# Shaping a nanobody against carbon monoxide dehydrogenase subunit G

The target is carbon monoxide dehydrogenase subunit G from Pseudomonadota. Its site spans helix, strand and loop, with acidic side chains around a largely nonpolar patch.

Target sequence: MQLSEDHILPAPRDDVWAALHDPDVLRDCIPGCTELVAEGDDTLHASVTTKIGPVKATFKGTVSFSEERPPESFVLGGEGKGGVAGFAKGQAHIFLDEHPAGTLLRYEVEVKLGGKLAQLGSRLIASTSRKLSAQFFESFAARFQQQDR

Starting nanobody (VHH): QVQLVESGGGLVQAGGSLRLSCAASGRTSIIYAMGWFRQAQGKEREFVATIRRSDGKTYYTNSVKGRFTISRDDATNTVYLQMNSLKPEDTAIYYCAAKLSFLPRLRSRPSGYLYWGQGTQVTVSS

Structure prediction before any mutation:
Amino acid sequence: MQLSEDHILPAPRDDVWAALHDPDVLRDCIPGCTELVAEGDDTLHASVTTKIGPVKATFKGTVSFSEERPPESFVLGGEGKGGVAGFAKGQAHIFLDEHPAGTLLRYEVEVKLGGKLAQLGSRLIASTSRKLSAQFFESFAARFQQQDR
Amino acid sequence: QVQLVESGGGLVQAGGSLRLSCAASGRTSIIYAMGWFRQAQGKEREFVATIRRSDGKTYYTNSVKGRFTISRDDATNTVYLQMNSLKPEDTAIYYCAAKLSFLPRLRSRPSGYLYWGQGTQVTVSS
Repeated sequence: MQLSEDHILPAPRDDVWAALHDPDVLRDCIPGCTELVAEGDDTLHASVTTKIGPVKATFKGTVSFSEERPPESFVLGGEGKGGVAGFAKGQAHIFLDEHPAGTLLRYEVEVKLGGKLAQLGSRLIASTSRKLSAQFFESFAARFQQQDR
Repeated sequence: QVQLVESGGGLVQAGGSLRLSCAASGRTSIIYAMGWFRQAQGKEREFVATIRRSDGKTYYTNSVKGRFTISRDDATNTVYLQMNSLKPEDTAIYYCAAKLSFLPRLRSRPSGYLYWGQGTQVTVSS
């Protein structure tokens, strides 16, 4: 499954970059995320519970950062196991450009699923992925609306 | 955006001490860690020390361990480098730098730091 989207964030590029590299911010913004903590030099341990159609799964695994070009781009890699539901593996290329309204964030993501999750069909997986992305970026953007820190 | 201003450089005899200061201003809430790099004439900028904002954990390059101490004052957004037992090879321009990323592998790399001060000269005479 592949997804590519753009978002305009009302904050300077450096602020967006810092937030994307803050595990506490990411944990608060990722739907269903209960744990996201530093594990290694470039990895976070993650626990995320989500529902995809009739399948509810808690994914446990890792998120890794690579190809860092601050504050312009980086790559997120991830994999997790959802027990009897199966597994998920993905990679996201993230690009930040300056924009008159703040920052243009563009991403290109590819996800592979196995087990029961692979049986759900591409339409359901794509619609769920767009919903989760929309929820993430709604929460993420809201952080920049509250500028008194 | 973040502005960094160093102070405290100067001339000192070998074996002496200096304390460098770096005051951060502007959007300082986005800073993950602050640190010091130095650049001797004709050489590349090299890592000296860094301090993580969240818990104060410190990291040093081997050549300064036991002689230099990095510390912070969160109330003033200021980081200090206490340099003891100075040697002529410590002569350099010292730069304060701010890192926005948690990634440990960028800790000692100049490319991991987005904001830089103008630098302060430290000269250690024999």

Residues are numbered sequentially along each chain, not by an antibody scheme. All structures and outcomes here are computed predictions, with no affinity measurements behind them.

The starting binder relies mostly on CDR3. Its Leu100, Phe102 and Leu103 cover target residues including Trp17, His21, Leu44 and Phe65, while CDR1 contributes Arg27 and Ile30. Each mutant is made from and compared with the reference, the best design so far.

## 1. R105K/S111E

Problem: What does R105K/S111E, in CDR3, do to the starting design?

Solution: It is predicted to stabilize the complex and becomes the reference. Arg105 forms a salt bridge with target Asp42 and a hydrogen bond to the Phe65 backbone. Lys105 keeps the bridge, lies against target Asp41 and Asp42, and trades that hydrogen bond for a backbone-to-backbone one with Asp41. Residue 111 only grazes target Pro70, before and after. This mutant alone cannot apportion the credit.

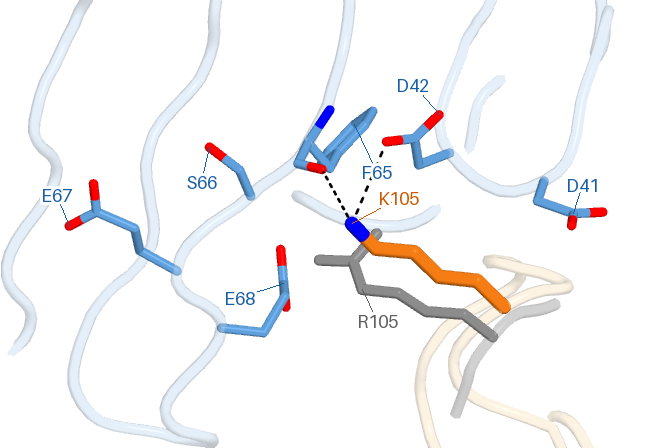
R105K near target Asp41, Asp42 and Phe65, with the old side chain gray, the new one orange and target residues blue. In every panel, a dashed line is a polar contact in that particular model; some don't hold up in repeat predictions, and the text doesn't count them.

## 2. L103Q

Problem: How does the polar CDR3 replacement L103Q fare?

Solution: It is expected to reduce affinity sharply. Leu103 rests against target Asp42, Phe65 and Glu68, and an amide is probably a poor partner for the Phe65 ring. The mutant cannot be placed reliably, so its contacts are unknown.

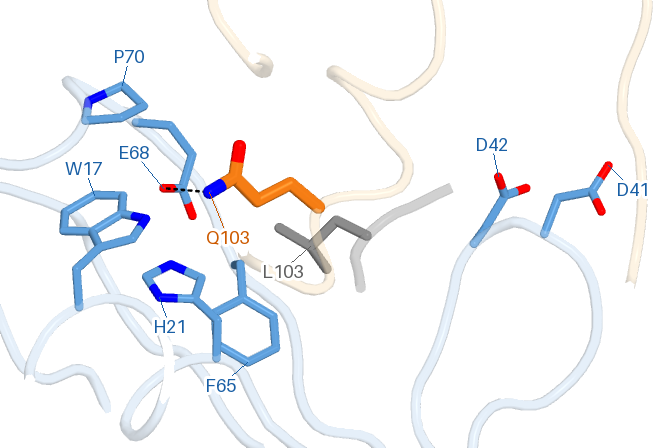
L103Q beside target Asp42, Phe65 and Glu68.

## 3. E111S

Problem: What happens when E111S restores the original serine?

Solution: The mutant is predicted to bind far more weakly. Glu111 therefore matters, at least alongside Lys105, although its marginal contact with target Pro70 does not explain why, and the mutant has no dependable model.

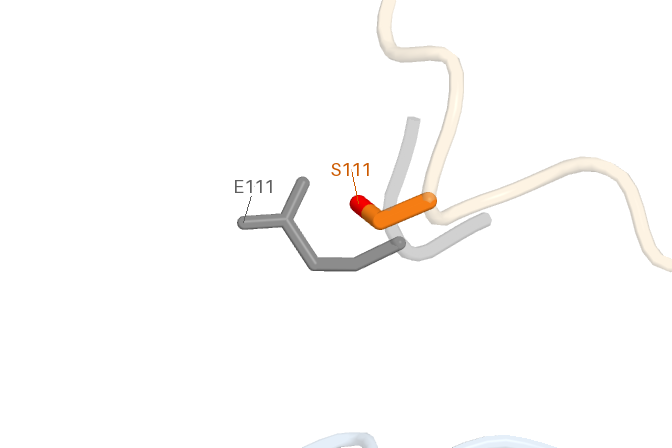
E111S, with no target residue close enough to be drawn.

## 4. L103Y

Problem: Does L103Y suit the binder's CDR3?

Solution: It is predicted to be deleterious. No trustworthy structure shows what replaces leucine's contacts with target Asp42, Phe65 and Glu68. One possibility is that the tyrosine hydroxyl is buried without a good hydrogen-bond partner.

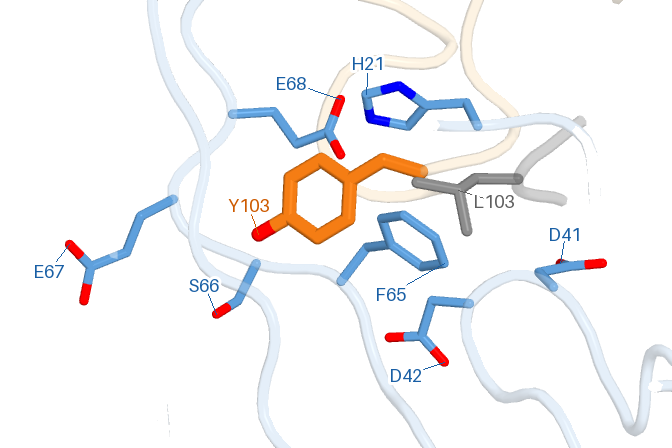
L103Y among target His21, Asp42, Phe65 and Glu68.

## 5. R27Y/F102Q

Problem: What follows from R27Y/F102Q, spanning CDR1 and CDR3?

Solution: The pair is predicted to destabilize the complex greatly. Arg27 forms a salt bridge with target Asp15, and Phe102 sits against target His21, Pro23, Ala38, Leu44 and Phe65. Tyrosine lacks the charge and glutamine the nonpolar ring. Either loss could be responsible, and the new binding geometry is uncertain.

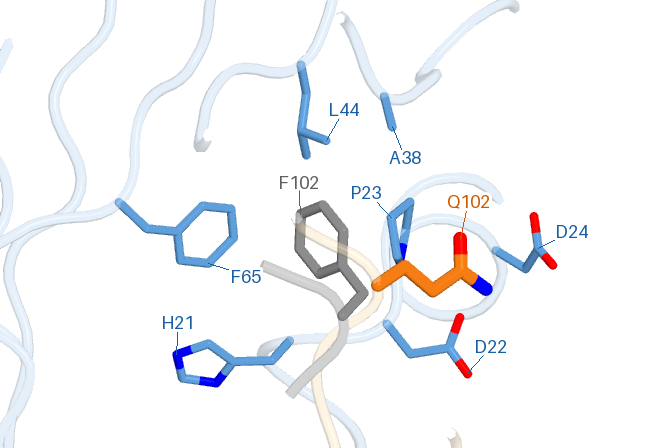
F102Q with target His21, Pro23, Ala38, Leu44 and Phe65.

## 6. P104A/L106N

Problem: How does CDR3 respond to P104A/L106N?

Solution: The change is predicted to be highly damaging, and no clear arrangement emerges. In the reference, Pro104 leans on target Asp41, while Leu106 just brushes target Glu68. Proline restricts the backbone, so removing it may loosen the loop, but the two effects are not separated here.

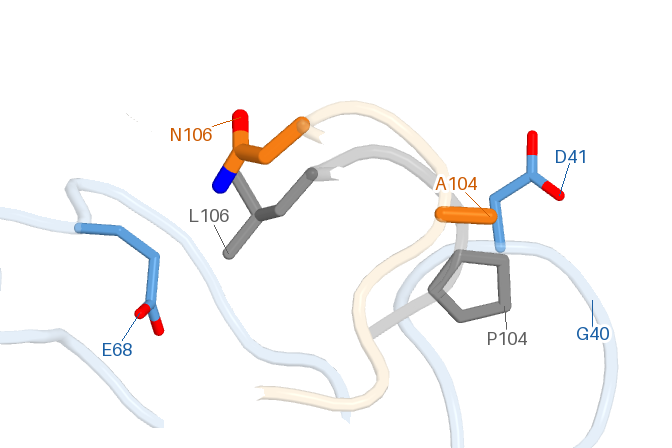
P104A/L106N near target Gly40, Asp41 and Glu68.

## 7. L106A

Problem: What is the effect of L106A, which shortens a CDR3 side chain?

Solution: Much weaker binding is predicted, with no reliable placement. Leucine's faint contact with target Glu68 hardly accounts for this. Its bulk may instead support the loop's shape, which would also fit the preceding mutant.

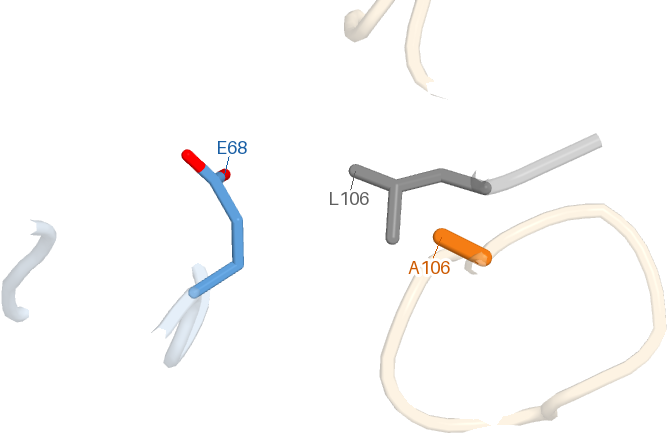
L106A beside target Glu68.

## 8. S101Y/Y115K

Problem: What does S101Y/Y115K do near the two ends of CDR3?

Solution: It is predicted to be strongly deleterious. Ser101 lies against target His21, and Tyr115 contacts and hydrogen-bonds to target Asp14. Tyrosine may crowd position 101, or lysine may substitute poorly at 115 despite its complementary charge. The model is too uncertain to decide.

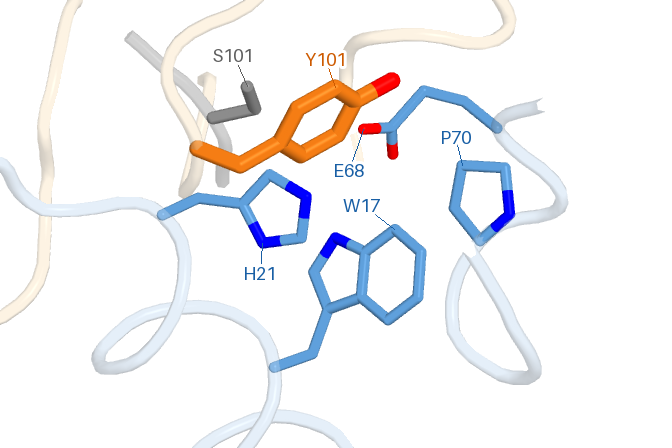
S101Y near target Trp17, His21, Glu68 and Pro70.

## 9. S101N/L103I

Problem: How does the CDR3 pair S101N/L103I compare with the reference?

Solution: It is expected to reduce affinity greatly, and its contacts remain unresolved. Asparagine adds bulk beside target His21, while isoleucine branches nearer the backbone than leucine and may meet target Phe65 less well. Neither can be blamed individually.

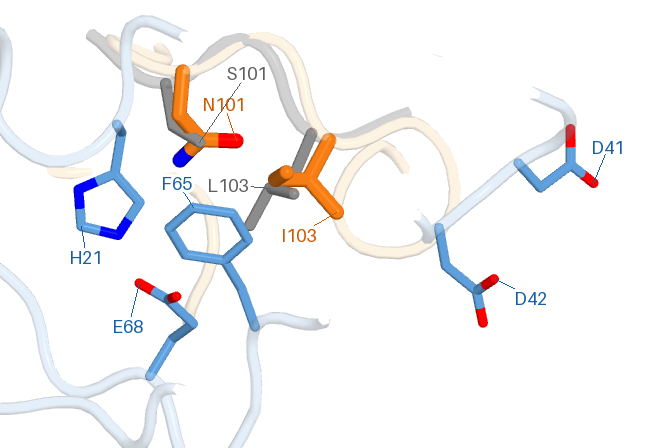
S101N/L103I with target His21, Asp42, Phe65 and Glu68.

## 10. L100Y

Problem: What comes of L100Y, early in CDR3?

Solution: The mutant is predicted to bind more weakly. Leu100 nestles against the target helix at Asp14, Trp17 and Ala18. A longer, rigid, more polar side chain may fit poorly there, though no firm model confirms this.

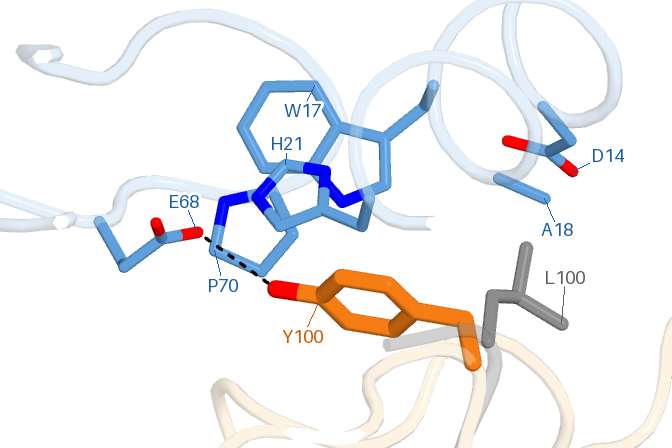
L100Y beside target Asp14, Trp17 and Ala18.

## 11. F102Y

Problem: What does adding a hydroxyl through F102Y do?

Solution: It is predicted to destabilize the complex. Phe102 occupies the mostly nonpolar target surface of His21, Pro23, Ala38, Leu44 and Phe65, where burying a hydroxyl is plausibly costly. Where the tyrosine would settle is unclear.

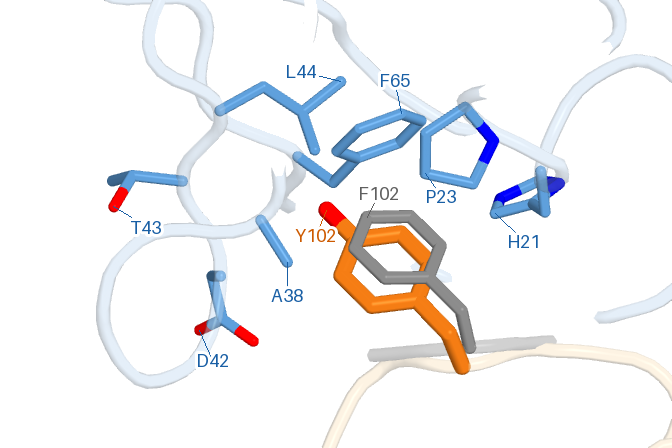
F102Y among target His21, Pro23, Ala38, Leu44 and Phe65.

## 12. F102L

Problem: How does the aliphatic replacement F102L fare?

Solution: It is predicted to be damaging, and yields no dependable structure. Leucine is nonpolar but smaller, and probably covers target Pro23, Leu44 and their neighbors less fully. Together with F102Y, this suggests a preference for a plain aromatic ring.

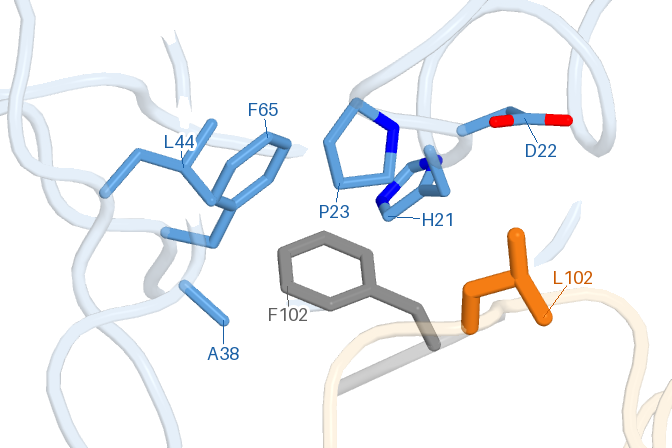
F102L with target His21, Pro23, Leu44 and Phe65.

## 13. R27Y/L103F

Problem: What results from R27Y/L103F, in CDR1 and CDR3?

Solution: This mutant is predicted to bind far more weakly. It removes the charge that pairs with target Asp15 and enlarges the side chain beside target Phe65. Its geometry is unresolved, and the pair alone cannot tell us what each replacement does.

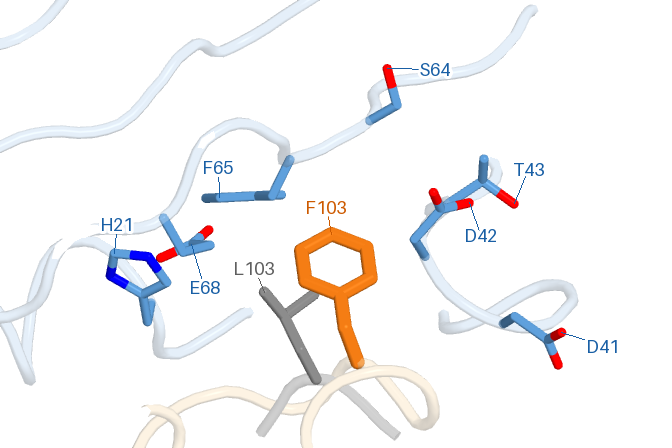
L103F near target His21, Asp42, Phe65 and Glu68.

## 14. L103F

Problem: What does L103F do by itself?

Solution: It is expected to enhance affinity greatly, and joins R105K/S111E in the reference. Phe103 keeps leucine's contacts with target Asp42 and Phe65, leaves Glu68, and reaches His21, Pro23, Asp41 and Leu44. Binder Phe102 gives up His21, Leu44 and Phe65, so the new ring appears to take over the nonpolar patch, which suits a broad, hydroxyl-free surface. In CDR1, Tyr32 now rests on target Ala18 and hydrogen-bonds to its backbone and to Asp22.

The previous mutant differs only by R27Y, which isolates that replacement as harmful in this background, probably through the lost salt bridge.

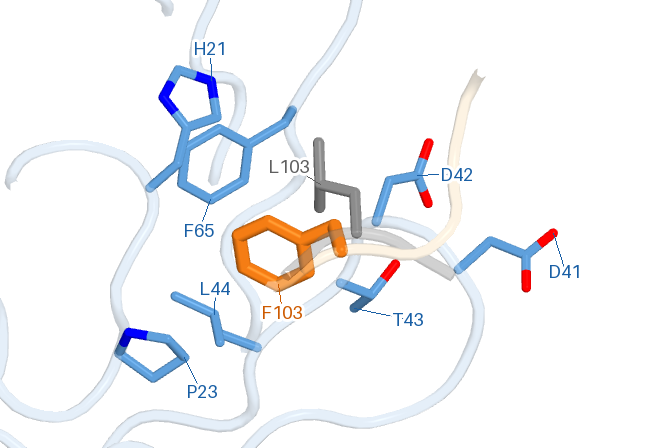
L103F among target His21, Pro23, Asp42, Leu44 and Phe65.

## 15. R27Y/P104Q

Problem: How does R27Y/P104Q affect the new reference?

Solution: It is predicted to be severely deleterious, leaving no credible binding arrangement. Losing the salt bridge to target Asp15 is again a likely cause. Replacing the rigid proline beside target Asp41 may contribute, but its share is unknown.

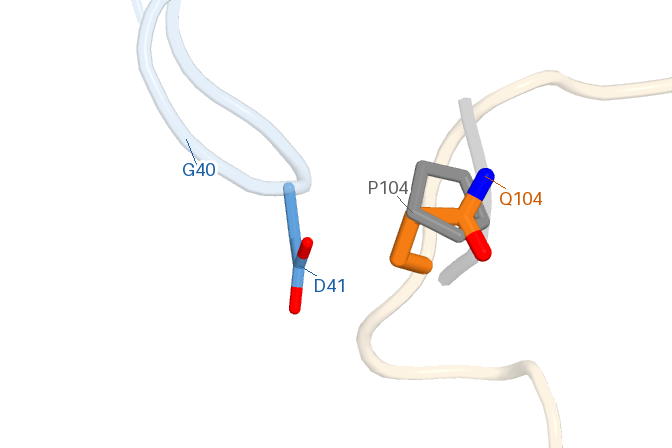
P104Q beside target Gly40 and Asp41.

## 16. Y32H

Problem: What is the effect of Y32H in CDR1?

Solution: It is predicted to be highly advantageous and is carried into the reference. His32 keeps the hydrogen bond to the target's Ala18 backbone and still lies against Ala18 and Asp22, but no longer hydrogen-bonds to Asp22. Binder Phe103 loses contact with target Asp41, and binder Lys105 loses its salt bridge to Asp42. These losses do not explain the gain; perhaps the smaller ring sits more comfortably against the helix.

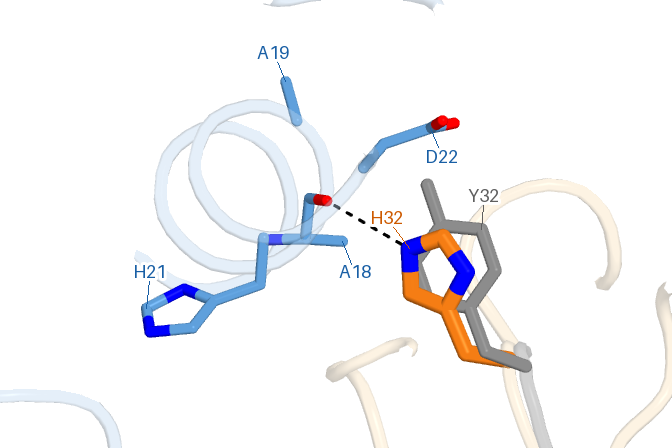
Y32H near target Ala18, Ala19, His21 and Asp22.

## 17. F102Q/F103L

Problem: What happens when F102Q/F103L replaces the adjacent CDR3 rings?

Solution: The pair is predicted to destabilize the complex strongly. In the reference, Phe102 touches target Pro23 and Ala38 and shares a backbone hydrogen bond with His21, while Phe103 covers target His21, Pro23, Asp42, Leu44 and Phe65. The mutant cannot be positioned with confidence, but lost nonpolar coverage would fit the earlier results at both positions.

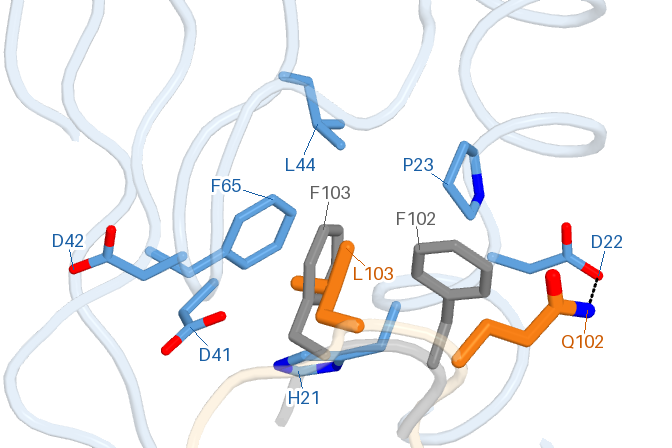
F102Q/F103L with target His21, Pro23, Leu44 and Phe65.

## The resulting design

The best design carries Y32H/L103F/R105K/S111E. It is predicted to bind far more tightly than the start, and its interface is modelled with confidence.

Final sequence: QVQLVESGGGLVQAGGSLRLSCAASGRTSIIHAMGWFRQAQGKEREFVATIRRSDGKTYYTNSVKGRFTISRDDATNTVYLQMNSLKPEDTAIYYCAAKLSFFPKLRSRPEGYLYWGQGTQVTVSS

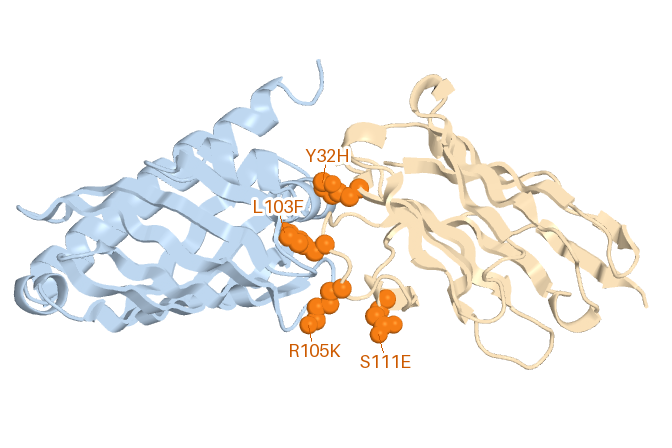
The whole final complex, with the target pale blue, the binder pale orange and side chains that differ from the start as orange spheres.

## What this target wants from a binder

The predictions favor adjacent phenylalanines at binder positions 102 and 103, covering the target patch around His21, Pro23, Ala38, Leu44 and Phe65. Along the target helix, they favor a positive Arg27 opposite Asp15, a compact His32 hydrogen-bonded to the Ala18 backbone, and an aliphatic Leu100 against Asp14 and Ala18.

They also favor keeping binder Leu106, which ends up against target Glu68 and Pro70, and Glu111, whose value the contacts leave unexplained. Binder Ser101, Pro104, Lys105 and Tyr115 meet target His21, Asp41, Asp42 and Asp14 respectively, but are changed only in pairs, so their individual requirements remain uncertain.

The predictions disfavor tyrosine at binder positions 27, 100, 102 and 103, glutamine at 103, leucine at 102, alanine at 106 and serine at 111. At the central patch, they prefer aromatic bulk without a polar tip.